Q: One phenylalanine, on a helix of the target, touches side chain after side chain of the starting binder. The target is a type VI secretion-associated protein from Pseudomonadota, possibly one domain of it, and the binder is a 69-residue minibinder.

Target: MVVPMPGQALTPPSAFAFGKLPTHGDFVARGLSGQDRDAWDAWASTGLEEARMALGEAFETRHDAAPPVRFSFGPGLFGDGWRTGAFAPSVDSTGRRFIILLGARTGHAPTTETIDLLASAAEGEIYRTFEAAADIDAMVVSAQSIFQTLGSESDSEADGRFWAPDSPLDITASQPPADLIIRVLTT

Starting binder: RESPAEEYAEELEELLEQLDRSASSSSESEAAQRSRRFAKAFLRLMIAVLEEYLASEGGDRRRRRRRRR

How do they meet?

A: That residue is Phe130. The binder lays its second helix across it and across nearby strands and loops. All structures here are models, so every effect on binding is a prediction, not a measurement.

Q: The first trial is p.Val49Gly. The binder's Val49 rests on target Pro22 and Ser93. How well is it predicted to bind afterward?

A: Probably less well, and the model finds no convincing pose. Glycine removes the contacting side chain and tends to loosen helices, either of which could be responsible.

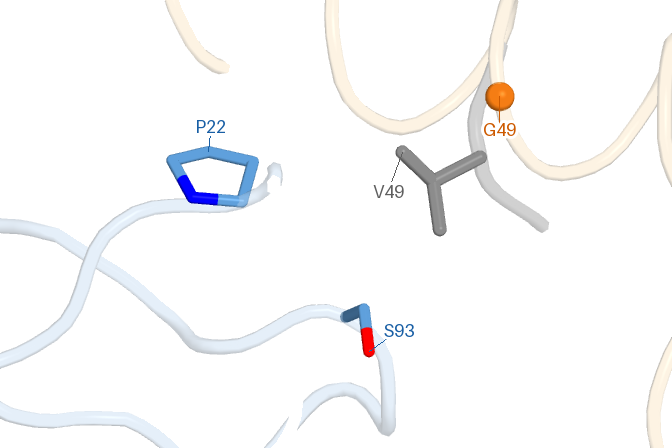
The p.Val49Gly swap near Pro22 and Ser93, with the old side chain gray, the new one orange and target residues blue. Only one of the repeated predictions is pictured each time, with dashes for its possible hydrogen bonds; a bond that most other predictions lack is treated as absent in the text.

Q: Met46 lies against target Val91. Does p.Met46Ile gain or lose predicted affinity?

A: It is predicted to lose affinity, with no reliable placement. Isoleucine branches close to the backbone and may fit less readily than a flexible chain.

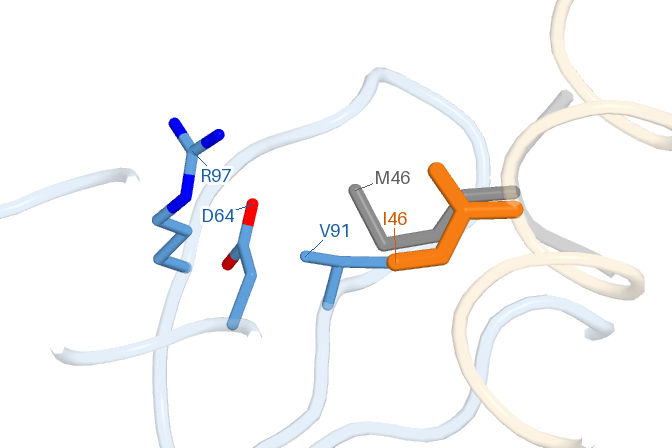
The p.Met46Ile swap beside target Asp64, Val91 and Arg97.

Q: Ala41 sits against target Tyr127. With p.Ala41Met, is the binder expected to hold on any differently?

A: Yes, its predicted hold is far weaker, and its position becomes uncertain. There is probably too little room for methionine where the helices meet.

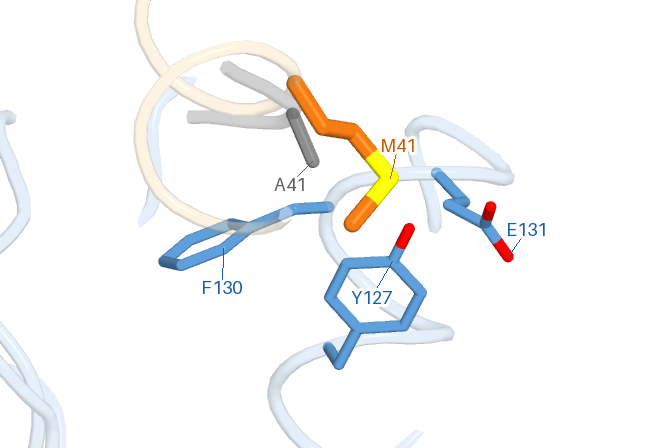
The p.Ala41Met variant laid onto the earlier pose, with target Tyr127, Phe130 and Glu131.

Q: Leu12, on the first helix, grazes target Asp64, and Ala39 grazes target Ala65. Is p.Leu12Tyr with p.Ala39Pro a downgrade?

A: Yes, a predicted downgrade, without a trustworthy pose. Proline could disrupt the binding helix, though the bulkier tyrosine may share the blame.

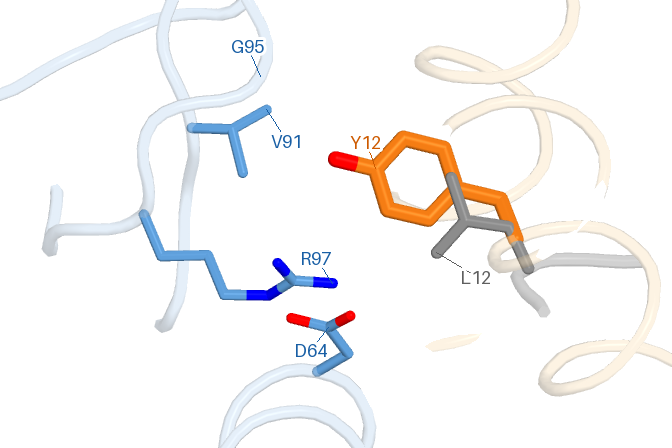
The p.Leu12Tyr swap near target Asp64, Val91, Gly95 and Arg97.

Q: Is p.Ala41Ser with p.Met46Gly, at the contacts with target Tyr127 and Val91, predicted to bind more weakly or more strongly?

A: Probably neither, but the binder settles into a different pose. Ser41 now brushes target Asp64 and Ala65, and Gly46 has no steady partner, so this says little about the original fit. The starting binder remains the best design so far.

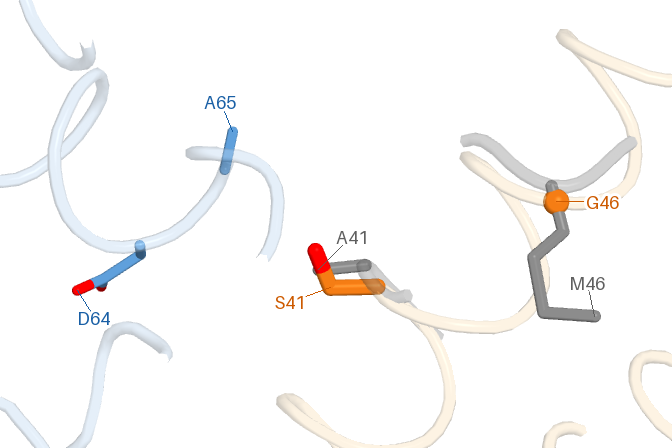
The p.Ala41Ser and p.Met46Gly swaps near target Asp64 and Ala65, with the old binder laid onto the new pose.

Q: Ala39 only just reaches target Ala65. How well does the binder do after p.Ala39Arg alone?

A: It is predicted to bind less well, and no clear pose emerges. Despite the light contact, this position may lack space for a large side chain.

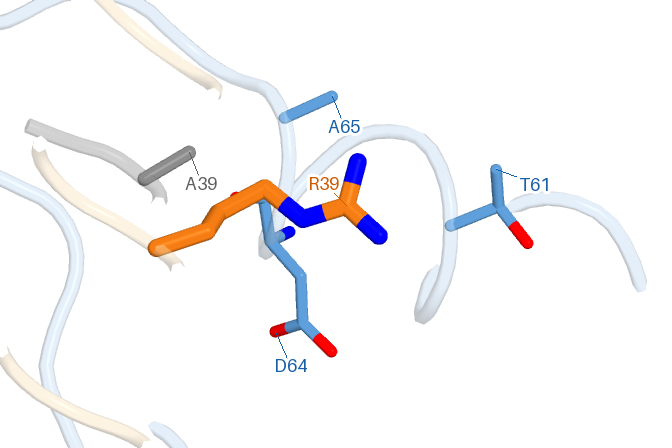
The p.Ala39Arg swap beside target Thr61, Asp64 and Ala65.

Q: The binder's Arg34 forms a salt bridge with target Glu123, lies on Pro165 and hydrogen-bonds to its backbone, all near the like-charged Arg70. Does p.Arg34Lys gain or lose computed affinity?

A: It loses predicted affinity and cannot be placed with confidence. Lysine keeps the charge, so arginine's reach and its flat, hydrogen-bonding tip probably matter too.

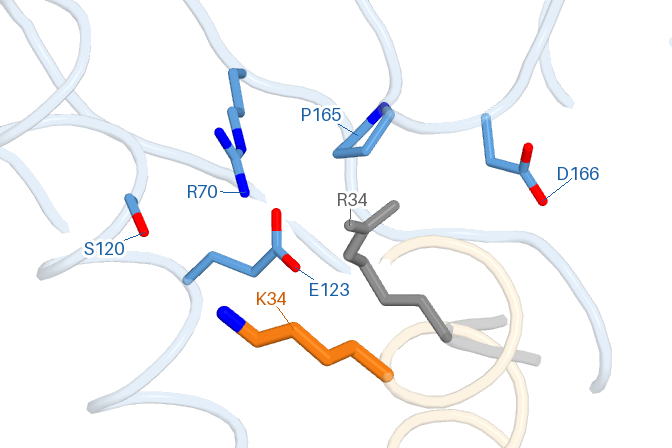
The p.Arg34Lys swap among target Arg70, Glu123, Pro165 and Asp166.

Q: Does the predicted hold change with p.Arg34Trp and p.Phe42Tyr? The arginine pairs with target Glu123, while Phe42 touches target Asp64, Pro89, Ser90, Val91 and Phe130.

A: Yes, the modelled hold weakens, leaving no dependable pose. Tryptophan cannot form the salt bridge, and tyrosine's hydroxyl may crowd its surroundings, but the effects cannot be separated.

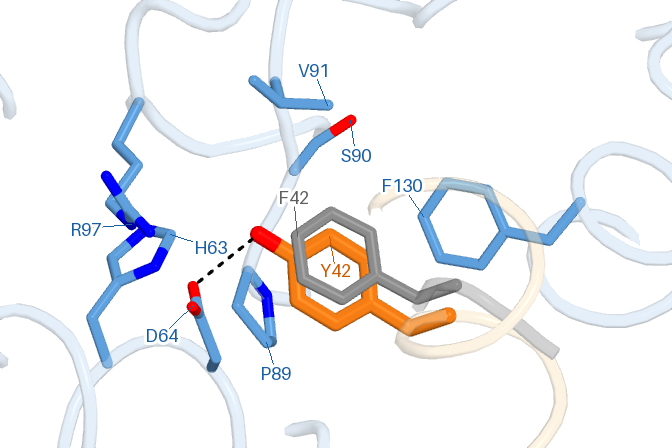
The p.Phe42Tyr swap among target Asp64, Pro89, Ser90, Val91 and Phe130.

Q: Ser35 lightly touches target Ala65 and Pro67. Should p.Ser35Ala count as a downgrade?

A: No, it is a predicted upgrade and becomes the best design so far. Ala35 nestles against Pro67, although the binder's Phe42 loses touch with target Pro89. A methyl group likely suits the nonpolar proline ring better than a hydroxyl does, and alanine also favors helices.

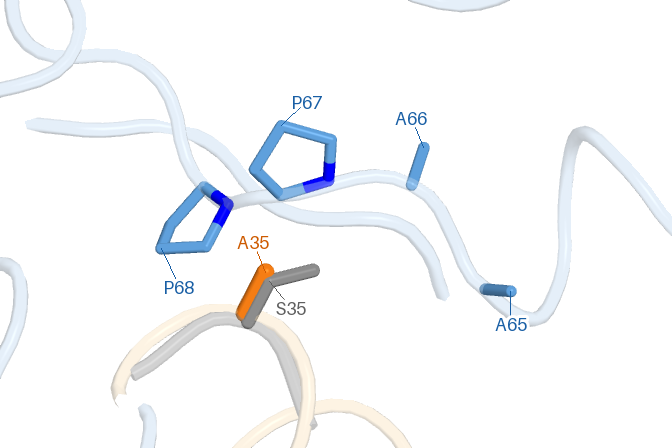
The p.Ser35Ala swap beside target Ala65, Ala66, Pro67 and Pro68.

Q: On that design, Ala31 meets target Asp166 and Ser167, and Leu43 meets target Asp64. Is p.Ala31Ile with p.Leu43Tyr expected to bind more weakly or more strongly?

A: Much more weakly, by the prediction, with no credible pose. Both swaps add bulk at existing contacts, and either could push the helix away.

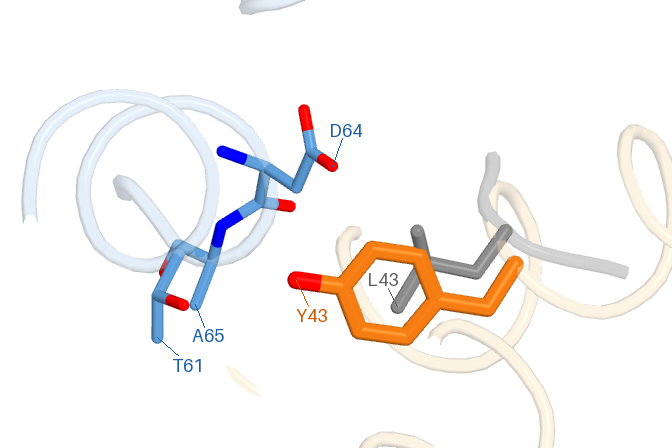
The p.Leu43Tyr swap near target Thr61, Asp64 and Ala65, with the variant laid onto the earlier pose.

Q: Tyr8 leans on and hydrogen-bonds to target Arg97, while Leu45 touches target Pro22, Phe130 and Ala133. How is the predicted binding after p.Tyr8Phe with p.Leu45Lys?

A: Probably far worse, and the pose is unresolved. Phenylalanine lacks the hydrogen-bonding hydroxyl, and lysine brings a long, charged chain to a nonpolar patch. Either could explain it.

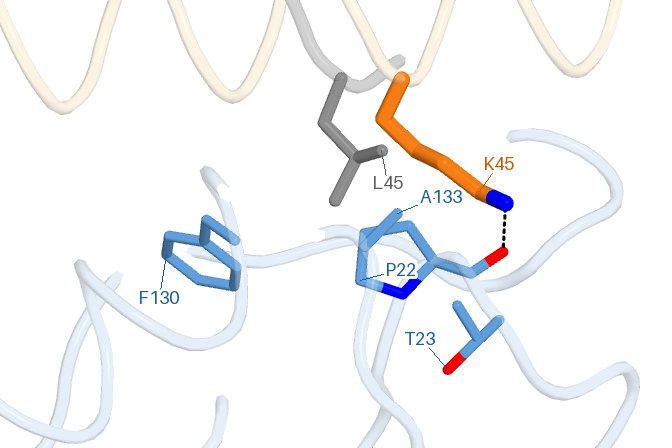
The p.Leu45Lys swap among target Pro22, Thr23, Phe130 and Ala133.

Q: Phe42 now contacts target Asp64, Ser90, Val91 and Phe130, and Leu45 contacts Pro22, Phe130 and Ala133. Does p.Phe42Leu with p.Leu45Ser gain or lose modelled affinity?

A: It makes a large predicted gain, and both swaps are carried forward. Leu42 and Ser45 each touch target Pro22 and Phe130, with Leu42 also keeping Ser90. Elsewhere, the binder's Ala41 reaches Phe130, Met46 reaches Pro22, and Arg44 forms a salt bridge with target Glu131, while Val49 leaves target Ser93. Smaller side chains may let the helix seat more closely, though neither swap can take the credit alone.

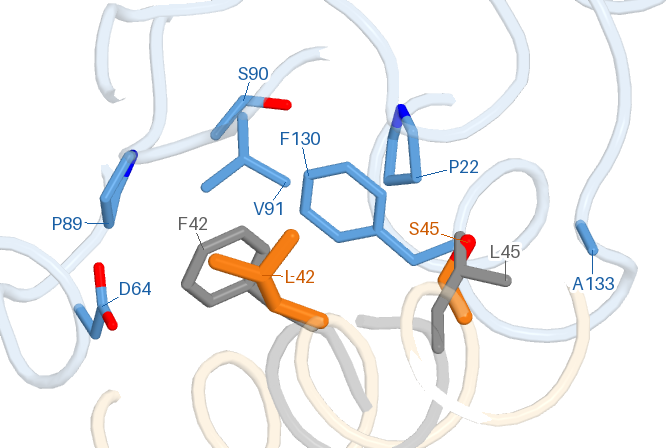
The p.Phe42Leu and p.Leu45Ser swaps near target Pro22, Ser90, Val91, Phe130 and Ala133.

Q: Neither Glu2, in a loop, nor Arg63, on the third helix, keeps steady contact with the target. Does the computed hold change with p.Glu2Leu and p.Arg63Tyr?

A: Yes, the predicted hold falls sharply and the pose shifts. Neither new residue engages the target, so the contacts offer no explanation.

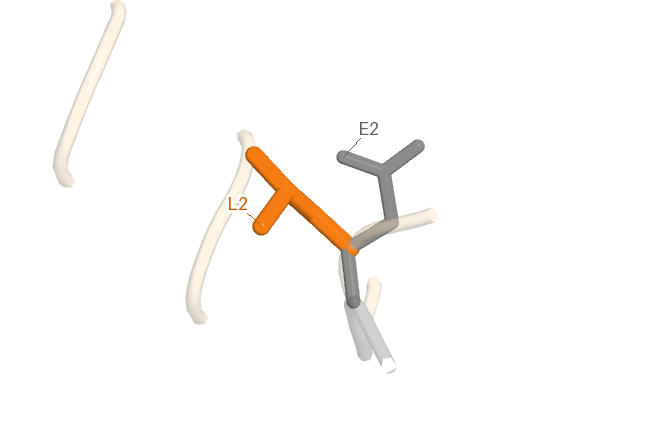
The p.Glu2Leu swap, with the old binder laid onto the new pose and no target residue close enough to draw.

Q: Phe38 lies among target Pro68, Ala88, Glu123, Ile126, Tyr127 and Phe130, and Arg44 pairs with target Glu131. Is p.Phe38Val with p.Arg44Lys a downgrade?

A: Yes, a large one in the prediction. Val38 retains only Pro68 and Phe130, and Lys44 loses the salt bridge, although the binder's Arg37 now leans on Tyr127. An underfilled pocket and the missing charge pair could both contribute.

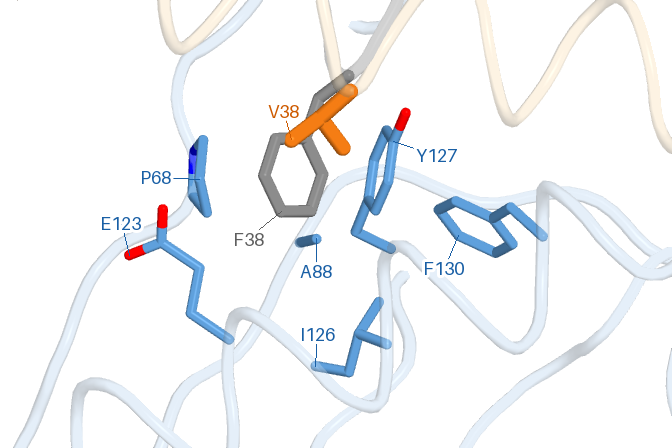
The p.Phe38Val swap among target Pro68, Ala88, Glu123, Ile126, Tyr127 and Phe130.

Q: Ala39 now skims target Asp64 and Ala65. Is p.Ala39Val predicted to bind more weakly or more strongly?

A: Far more weakly, most likely, with no settled pose. Together with the arginine and proline variants, this suggests a tight spot that suits a small, helix-friendly residue.

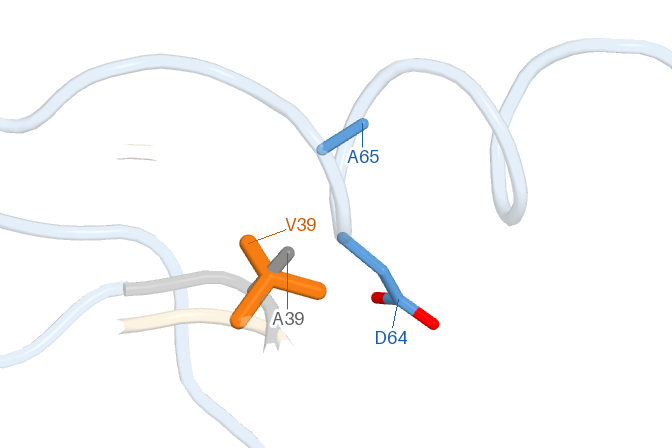
The p.Ala39Val variant laid onto the earlier pose, beside target Asp64 and Ala65.

Q: Lys40 has no steady target partner, and Met46 touches target Pro22 and Val91. How well is the binder expected to bind after p.Lys40Met with p.Met46Gln?

A: Probably better, and this becomes the best design so far. Gln46 keeps the same partners and Met40 finds none, so the contacts do not explain the gain or assign it to either swap. Glutamine does share methionine's unbranched reach near the backbone, which isoleucine lacks.

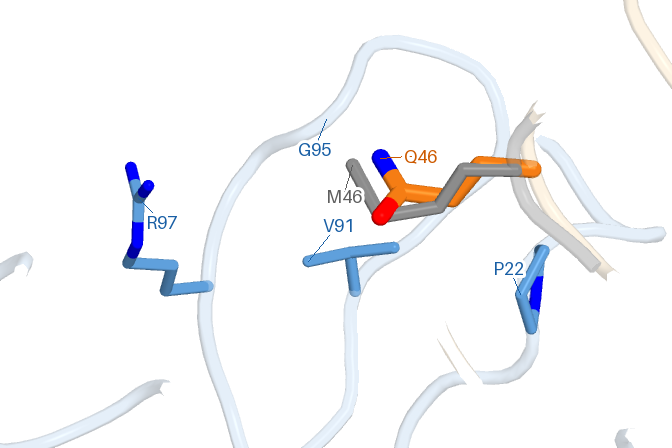
The p.Met46Gln swap near target Pro22, Val91, Gly95 and Arg97.

Q: Ala31 rests on target Ser167, and Arg37 grazes target Tyr127. Is p.Ala31Leu with p.Arg37Glu expected to gain or lose affinity?

A: It loses a great deal of predicted affinity and has no assured pose. As with isoleucine, bulk at position 31 may crowd the target's loop, but the charge reversal on this fairly acidic surface could also be responsible.

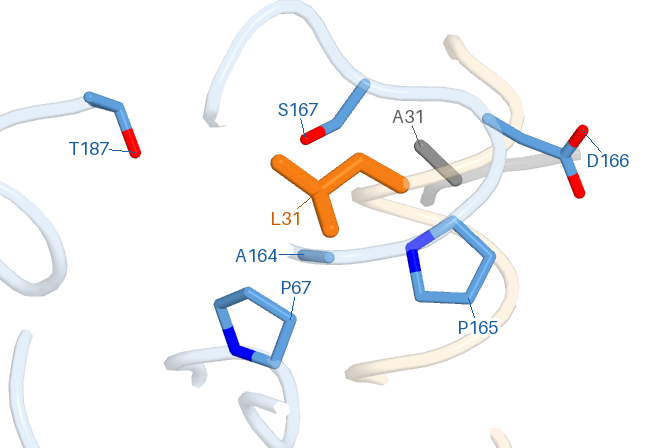
The p.Ala31Leu swap near target Pro165, Asp166 and Ser167, with the variant laid onto the earlier pose.

Q: Glu2 has no lasting target contact, and Ala48 just brushes target Ala133. Does the modelled hold change with p.Glu2Leu and p.Ala48Lys?

A: Not really. The predicted hold is about the same, and neither swap is kept. Leu2 stays unengaged, while Lys48 lies on Ala133 and hydrogen-bonds to the backbone of target Ala132. Such contacts at the rim may add little because water competes for them.

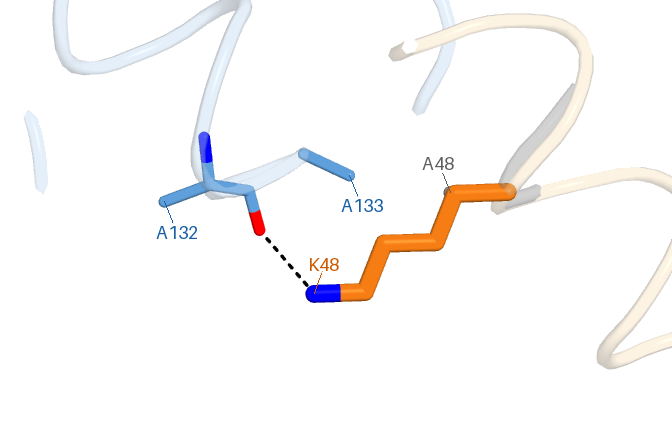
The p.Ala48Lys swap beside target Ala132 and Ala133.

Q: Which design comes out best overall?

A: The one carrying p.Ser35Ala, p.Lys40Met, p.Phe42Leu, p.Leu45Ser and p.Met46Gln. It is predicted to bind far better than the starting binder, with a confidently modelled interface.

Final binder: RESPAEEYAEELEELLEQLDRSASSSSESEAAQRARRFAMALLRSQIAVLEEYLASEGGDRRRRRRRRR

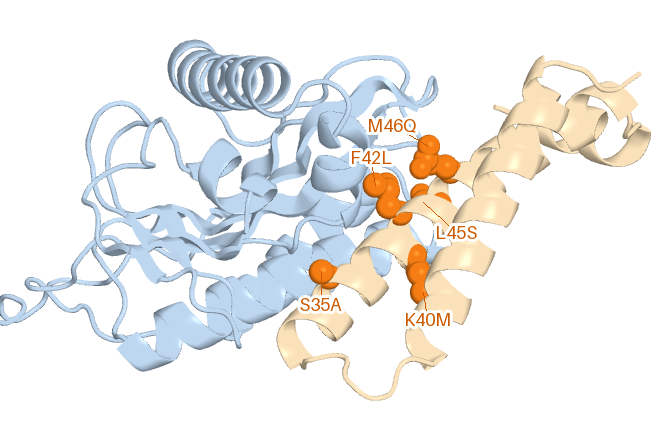
The whole final complex, with the target pale blue, the binder pale orange and side chains that differ from the start as orange spheres.

Q: What does this target want from a binder?

A: The predictions favor one helix fitted closely over target Phe130. The binder's Phe38 supplies a large aromatic ring for the pocket beside it. Leu42 and Ser45, favored as a pair, span target Pro22 and Phe130, and Ser45 hydrogen-bonds to the Phe130 backbone in the final model. A flexible Gln46 and a nonpolar Val49 extend the contact around Pro22.

Arginines flank this core, with the binder's Arg34 pairing with target Glu123 and Arg44 with target Glu131. Alanine is favored at binder positions 35, 39 and 41, and probably at 31, where the helix passes close to the target.

The predictions disfavor bulk at those alanines, lysine at 34, isoleucine at 46 and glycine at 49. Paired swaps also caution, less firmly, against shrinking Phe38, replacing Arg44, or placing proline at 39 or lysine at 45.